The target is a putative bacterial pterin-4-alpha-carbinolamine dehydratase.

Target sequence: MHDLLNENETKELLNTLSKKWSISDKFLVSNYKFKSFQNAINFINEVGKTCEDMNHHPKWTNTYDMIEIELYTHDKNGLTKKDFALAKRMDEVFKDLS

Starting minibinder: SSRSEEFREFFRELYREARRNRNNNFTFSGTVGNFTFTFTSTPDGRPSFTQAFTSSGSSREDYREMLREFNEFMSEYFRFFSQ

Structure prediction before any mutation:
């Protein structure tokens, strides 16, 4: 209950992320295009450290130099601060690799 | 650990099947622990790999082991296809 975001909280947190992020069918979604395959793999590995630390994981699809992301908190049946924290970390890692 | 061997076995089989099915529409899916994987390729050579969790409760060690095997697979796969 305390983790589940209301509509206002969701809009505020969405505004803190890059414009790549949106909400689609209840999921927080984005995609990233990298300069190379290796940069896409580096992104997965670096974000993976945060996933491990948070025990919170995306659904992600890697197609060569592109990565599509879908975030959701299944046990809360909605979006939580964990989803947005991970999305923010992804934006940071992407910026560092750009 | 036995989970690490399960990841290794899954990715090893995926690699073998992906090579066998090169230049074809191909999909390979499986579950190891709480991880669900889907690999897809097409004749135009742009493979995609999806990973998702089917439930909460994965250990940090499991995630670390999964990433190790994933990295090895992706590196070997793209070495093969970048010839």
């Amino acid at each position: 209950m305390h983790d589940l975001l209301n509509e206002n909280e969701t809009k505020e947190l969405l505004n803190t992320l890059s414009k790549k992020w949106s909400i689609s069918d209840k999921f927080l979604v984005s995609n990233y295009k990298f300069k190379s395959f290796q940069n896409a793999i580096n992104f997965i590995n670096e974000v993976g450290k945060t996933c491990e630390d948070m025990n919170h994981h995306p659904k992600w699809t890697n197609t060569y130099d592109m990565i599509e992301i879908e975030l959701y908190t299944h046990d809360k049946n909605g979006l939580t601060k964990k989803d947005f924290a991970l999305a923010k970390r992804m934006d940071e890692v992407f910026k560092d690799l750009s | 650990s036995s989970r690490s061997e399960e990841f290794r076995e899954f990715f090893r089989e995926l690699y073998r099947e992906a090579r066998r099915n090169r230049n074809n529409n191909f999909t390979f899916s499986g579950t190891v622990g709480n991880f669900t994987f889907t690999f897809t390729s097409t004749p135009d050579g742009r493979p995609s790999f999806t990973q998702a969790f089917t439930s909460s409760g994965s250990s940090r060690e499991d995630y670390r082991e999964m990433l190790r095997e994933f990295n090895e697979f992706m590196s070997e796969y793209f070495r093969f296809f970048s010839q």

All structures and binding changes described here were predicted by computer, and none was measured.

## Mutant 1: F70I

The F70I swap was predicted to weaken binding. In the parent, F70 on the binder's second helix rested against the target's I41 and I44, whereas isoleucine held no steady contact. The phenyl ring probably reached a hydrophobic patch that the shorter, branched side chain could not. The swap was dropped.

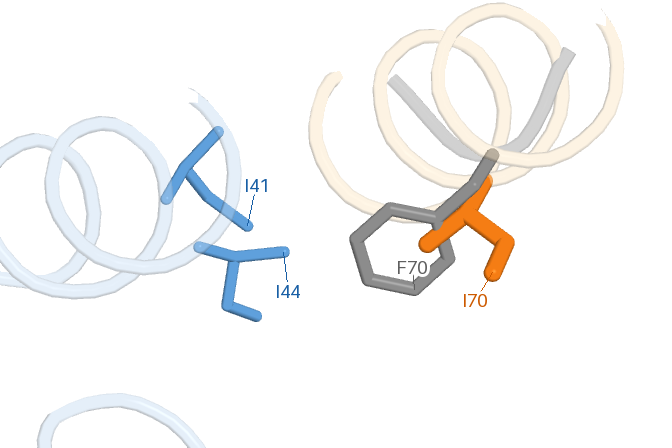
F70I beside target I41 and I44, with the old side chain in gray, the new one in orange and target residues in blue. Throughout, dashed lines are the polar contacts of just the one model drawn; only those that persist from model to model count as bonds in the text.

## Mutant 2: S48L and F53L

Together, S48L and F53L ranked worse and were discarded. Both lay in the binder's third strand, which paired with a target strand. Position 48 traded its contact with target T63 for one with T61, while position 53 still touched target H57. Either the added bulk at 48 or the missing ring at 53 could have been responsible.

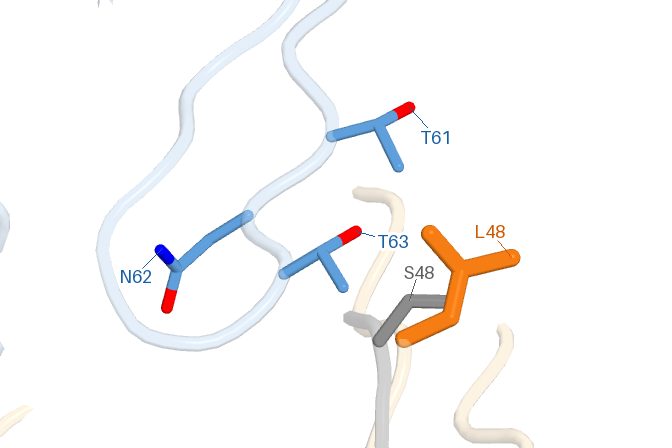
S48L near target T61, N62 and T63.

## Mutant 3: R64K

R64K was predicted to be harmless, though it offered no gain. On the second helix, the arginine had leaned on target E52 and formed a salt bridge with it. Lysine kept the contact without the bridge, suggesting that this charge pair contributed little. The parent was retained.

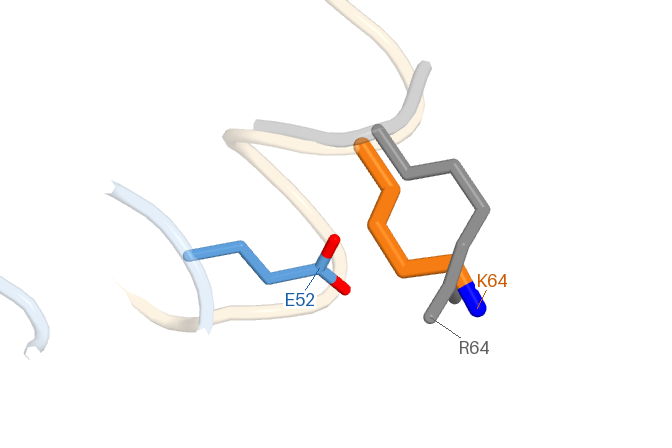
R64K beside target E52.

## Mutant 4: Q51Y and L67Y

The mutant carrying Q51Y and L67Y was predicted to bind more weakly. In the third strand, Y51 preserved the glutamine's packing and backbone hydrogen bond with target W60. On the helix, L67 had only grazed target I44, N45 and G48, whereas Y67 pressed against I41 and I44.

Meanwhile, binder Y63 lost its hold on target G48 and C51. The larger ring at 67 may have shifted the helix, but its effect could not be separated from that of Q51Y. Neither swap was kept.

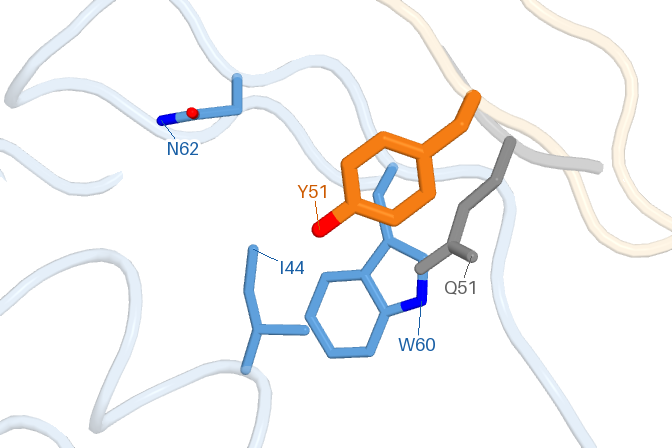
Q51Y with target I44, W60 and N62.

## Mutant 5: R60Y

R60Y left the ranking about where it was. This helix arginine had touched target E52 and hydrogen-bonded to the backbone of E52 and D53. Tyrosine retained only the packing on E52, and a salt bridge appeared elsewhere, between binder R46 and target D65. The lost bonds were perhaps dispensable or offset by that gain, and the parent stayed.

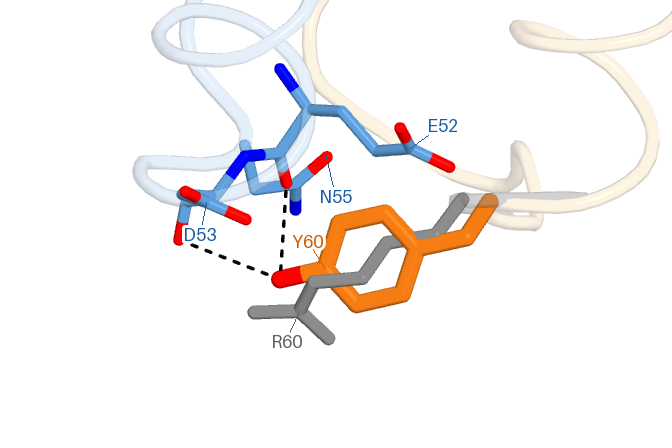
R60Y near target E52, D53 and N55.

## Mutant 6: T50W

T50W ranked far worse and was rejected. From the third strand, the threonine had nestled against target K59 and T61 and hydrogen-bonded to T61. With tryptophan, the complex could not be modelled with confidence, leaving no new contacts to interpret. Plausibly, the large indole did not fit where a small, strand-favoring residue had helped align the two chains.

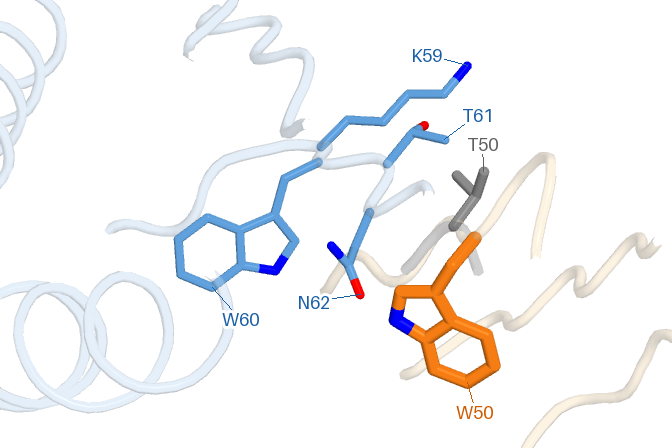
T50W laid onto the parent's pose, with target K59, W60, T61 and N62.

## Mutant 7: F78Y

With F78Y, the binder was predicted to bind more tightly. Near the end of the second helix, both rings packed against target F37 and Y64, and the only change in contacts was that binder S48 let go of target T63. Tyrosine's hydroxyl may have suited a partly exposed edge of the patch, although the contacts did not explain the gain. This mutant became the parent.

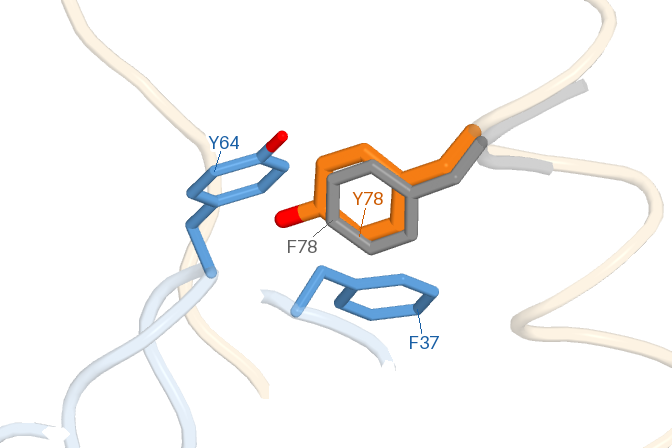
F78Y beside target F37 and Y64.

## Mutant 8: N71R

N71R made little difference to predicted binding and was not adopted. The helix asparagine had hydrogen-bonded to target N45, while arginine lay against I41 instead. Binder R64 also lost its packing and salt bridge with target E52. Neither polar link seemed essential, though the new packing may have compensated.

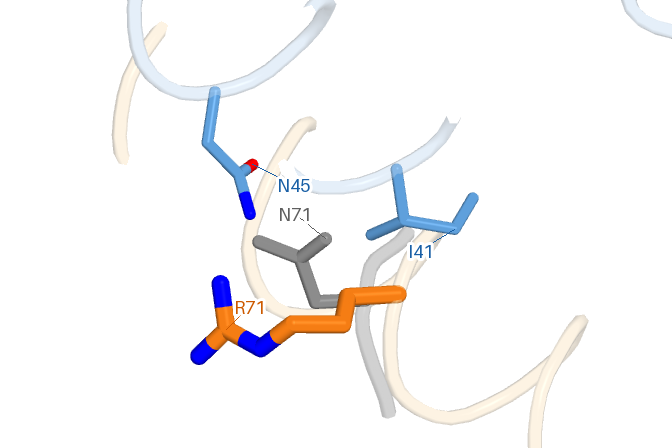
N71R near target I41 and N45.

## Mutant 9: Y63S and Y78V

Combining Y63S with Y78V was predicted to be harmful. Binder Y63 had covered target G48, C51 and H57, whereas serine touched E52 and hydrogen-bonded to H57. Farther along the helix, V78 kept target F37 but no longer reached Y64.

New contacts from binder F35 to target H57 and from binder L67 to target G48 did not make up the difference. Removing two rings probably left too much surface uncovered, though the cost of each was unknown. The parent kept both tyrosines.

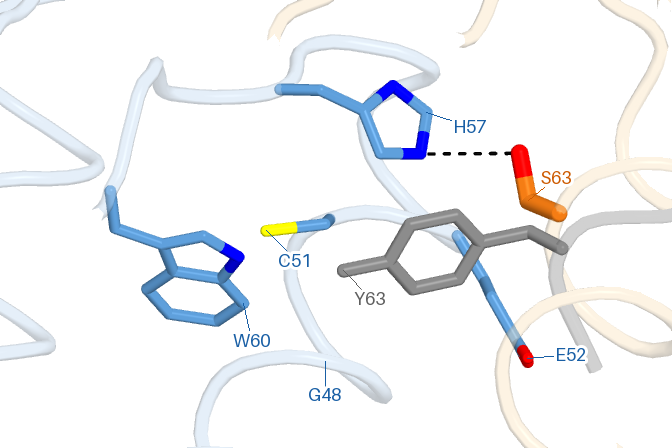
Y63S among target G48, C51, E52, H57 and W60.

## Mutant 10: R60K

R60K ranked level with the parent and was set aside. Lysine still lay against target E52, but exchanged the arginine's hydrogen bond to the E52 backbone for a salt bridge with target D53. As with tyrosine, this acidic stretch appeared to accept different ways of making contact.

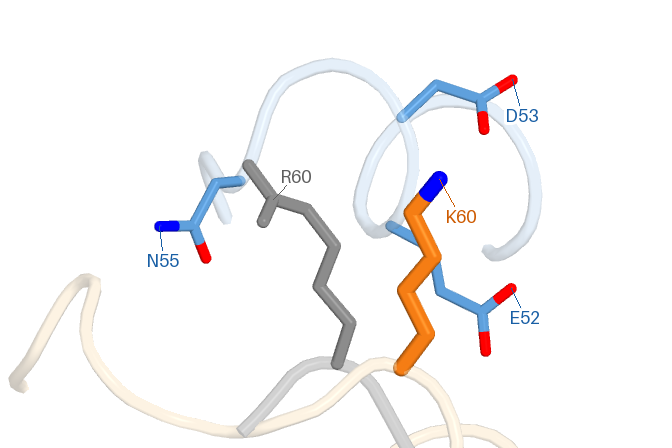
R60K near target E52, D53 and N55.

## Mutant 11: S58V

S58V was predicted to be helpful and was carried forward. In the loop between the binder's third strand and second helix, serine had only brushed target N55, whereas V58 hydrogen-bonded to it through the backbone. Binder Q51 also gained a hydrogen bond to target W60, and binder R60 a salt bridge to target E52. Valine's side chain cannot form hydrogen bonds, so it probably helped by settling the loop into a better position.

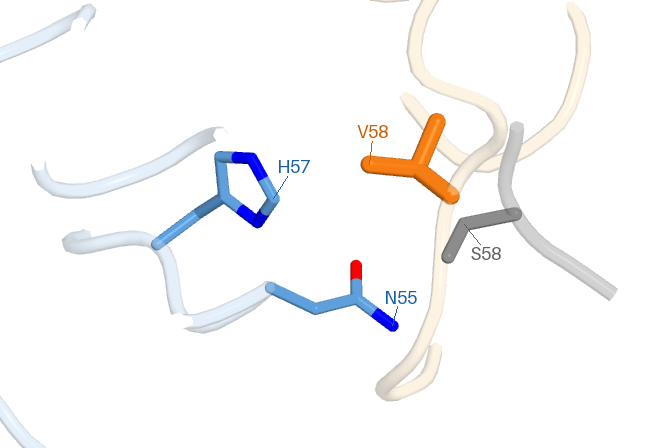
S58V beside target N55 and H57.

## Mutant 12: L67V

Predicted binding weakened with L67V, so leucine stayed. It had lightly touched target I44, N45 and G48, while valine only grazed N45. Even this loose contact may have filled useful space. Valine is also less suited to a helix than leucine, which could have added to the cost.

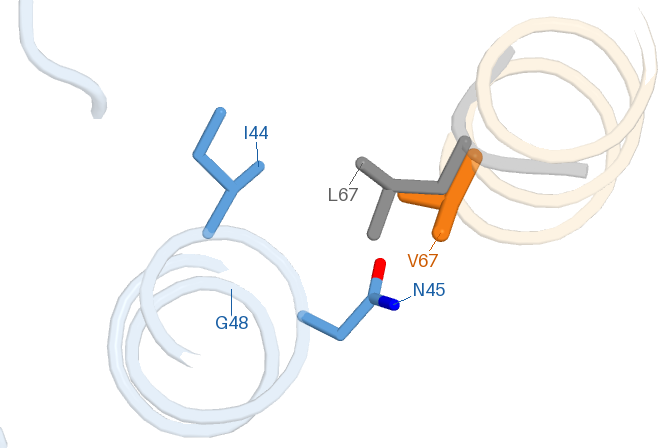
L67V near target I44, N45 and G48.

## Mutant 13: P47A

The P47A mutant ranked better and became the parent. At the start of the third strand, proline and alanine alike made only glancing contact with target N62, T63 and Y64. The changes came nearby: binder S48 gained a hydrogen bond to target T63, while binder R46 and T50 lost their packing on target Y64 and T61, respectively. Removing proline's rigid ring may have let the strand lie more comfortably against the target.

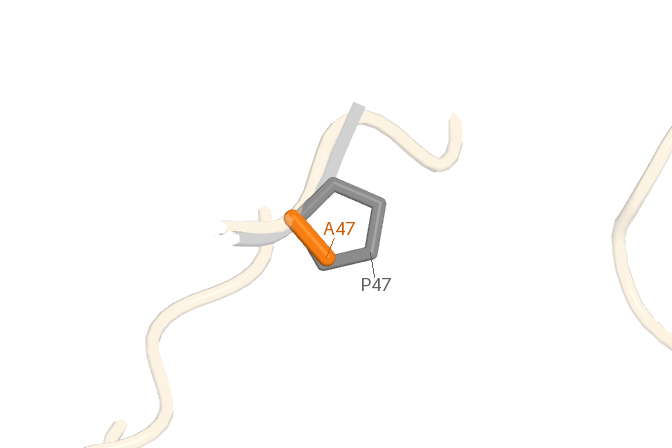
P47A, with no target residue close enough to be drawn.

## Mutant 14: R64N

R64N was predicted to be harmless, but was not taken up. Asparagine gave up both the packing and the salt bridge with target E52 and found no steady partner. Binder R60 also lost its bridge to E52, and binder V58 its contacts with target N55 and H57. That so much could go without a penalty reinforced the impression that charge pairing with E52 was optional.

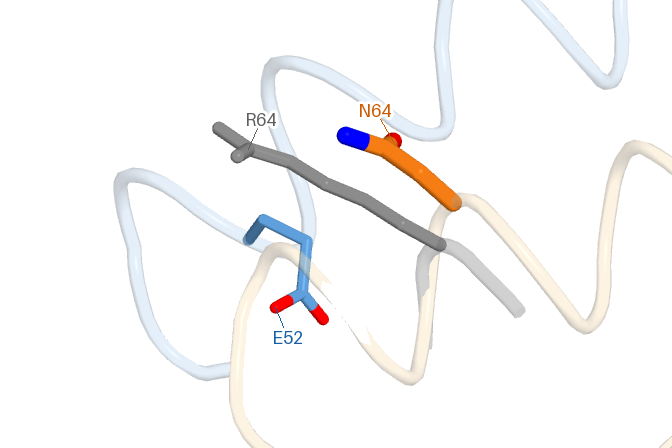
R64N beside target E52.

## Mutant 15: F49L and F70L

Paired, F49L and F70L were predicted to bind more weakly than the parent and were dropped. In the third strand, L49 maintained the backbone hydrogen bond to target N62. On the helix, L70 lost the phenylalanine's contacts with target I41 and I44, and binder M74 slipped off I41 too. The resemblance to F70I pointed toward position 70, although this mutant alone could not clear F49L.

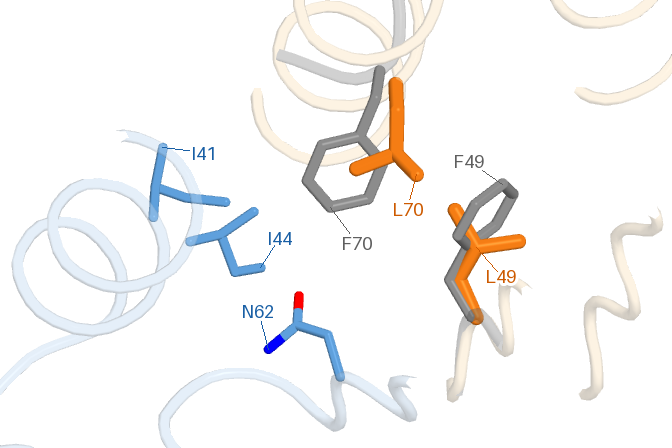
F49L and F70L with target I41, I44 and N62.

## Mutant 16: S56D and G57S

The loop swaps S56D and G57S were together predicted to tighten binding, and both were kept. S56 had held no steady contact, but D56 packed against target T73, H74 and D75. It hydrogen-bonded to H74 and to the backbone of H74 and D75. G57 had skimmed target N55, while S57 had no lasting partner.

Binder F53 gained a backbone hydrogen bond to target H74. Three hydrogen bonds disappeared, from binder Q51, V58 and Y78 to target W60, N55 and the Y64 backbone, respectively.

A carboxylate is well suited to accepting bonds from backbone amides, which may have outweighed the like charge of nearby target D75. Still, replacing the flexible glycine could have shaped the loop, so the credit belonged to the pair.

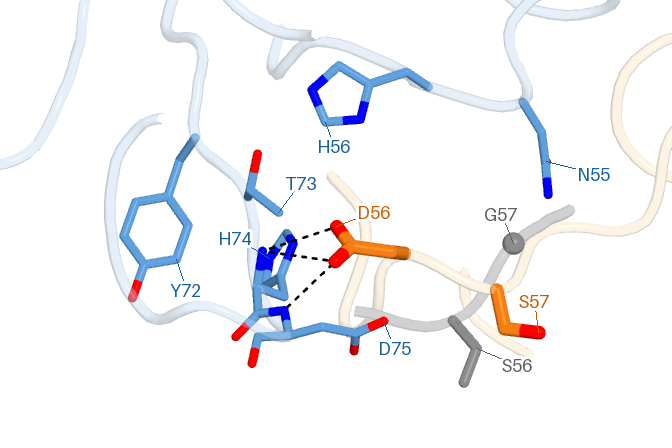
S56D and G57S near target N55, H56, Y72, T73, H74 and D75.

## Mutant 17: R60K

Tried on the new parent, R60K again left predicted binding essentially unchanged. This time arginine and lysine both simply rested on target E52, with no salt bridge to D53. The two seemed interchangeable here, and arginine remained.

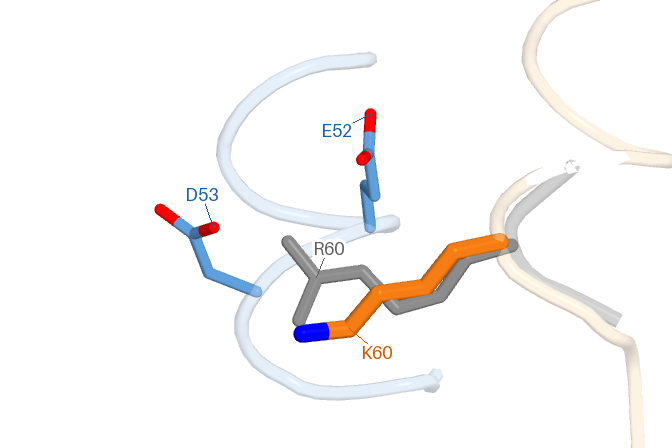
R60K beside target E52 and D53.

## Mutant 18: T36S and F49L

T36S with F49L ranked about the same as the parent, and neither was adopted. Position 36, in the binder's second strand, had no steady target contact with either residue. L49 again preserved the backbone bond to target N62, and binder M74 gained a contact with N62. Since leucine was tolerated at 49 here, F70L became the likelier cause of the decline in mutant 15.

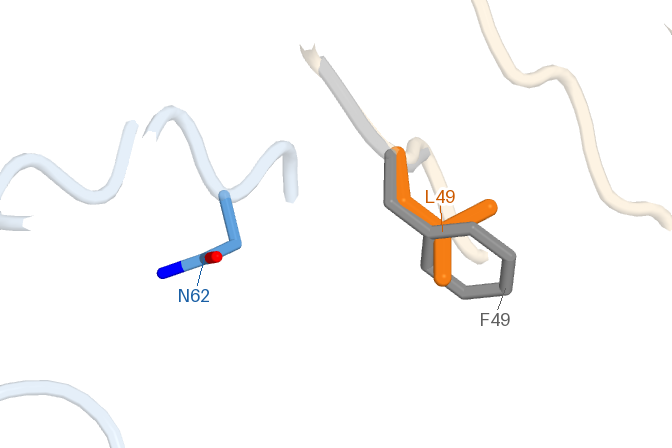
F49L beside target N62.

## The resulting design

The best design was mutant 16, which carried P47A, S56D, G57S, S58V and F78Y. It ranked far better than the starting binder, and its interface was modelled with confidence.

Final sequence: SSRSEEFREFFRELYREARRNRNNNFTFSGTVGNFTFTFTSTPDGRASFTQAFTSDSVSREDYREMLREFNEFMSEYYRFFSQ

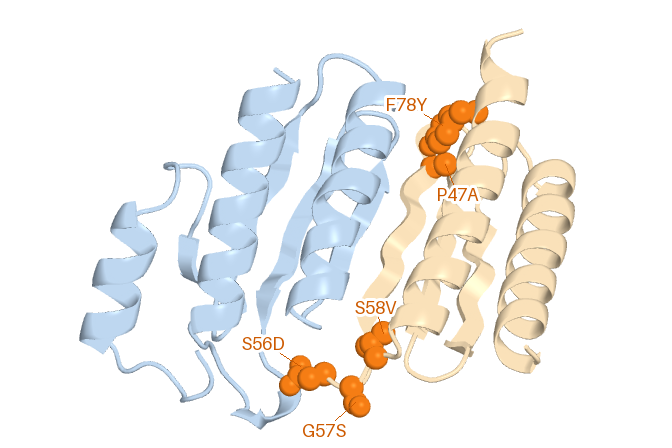
The whole final complex, with the target in pale blue, the binder in pale orange and the side chains that differ from the start as orange spheres.

## What the predictions favor

The predictions favored a binder strand paired with the target's, with backbone bonds from binder positions 49 and 51 to target N62 and W60. Small hydroxyl side chains at 48 and 50 bonded to target T63 and T61, and alanine was preferred to proline at 47.

Along the helix, the favored design placed large hydrophobic side chains on the target: phenylalanine at 70 on I41 and I44, methionine at 74 on F37 and I41, and tyrosine at 78 on F37 and Y64. Tyrosine at 63 covered target G48, C51 and H57, though it was only ever changed alongside another residue. Leucine suited position 67.

In the binder's loop, the predictions favored valine at 58, beside target H57, and the D56 and S57 pair, with the aspartate reaching target T73, H74 and D75. Binder positions 60, 64 and 71 tolerated the swaps tried, and salt bridges to target E52 or D53 brought no clear benefit.

The changes to avoid, by these predictions, were tryptophan at 50 above all, followed by a smaller aliphatic residue at 70, valine at 67, and removing the rings at 63 and 78 together.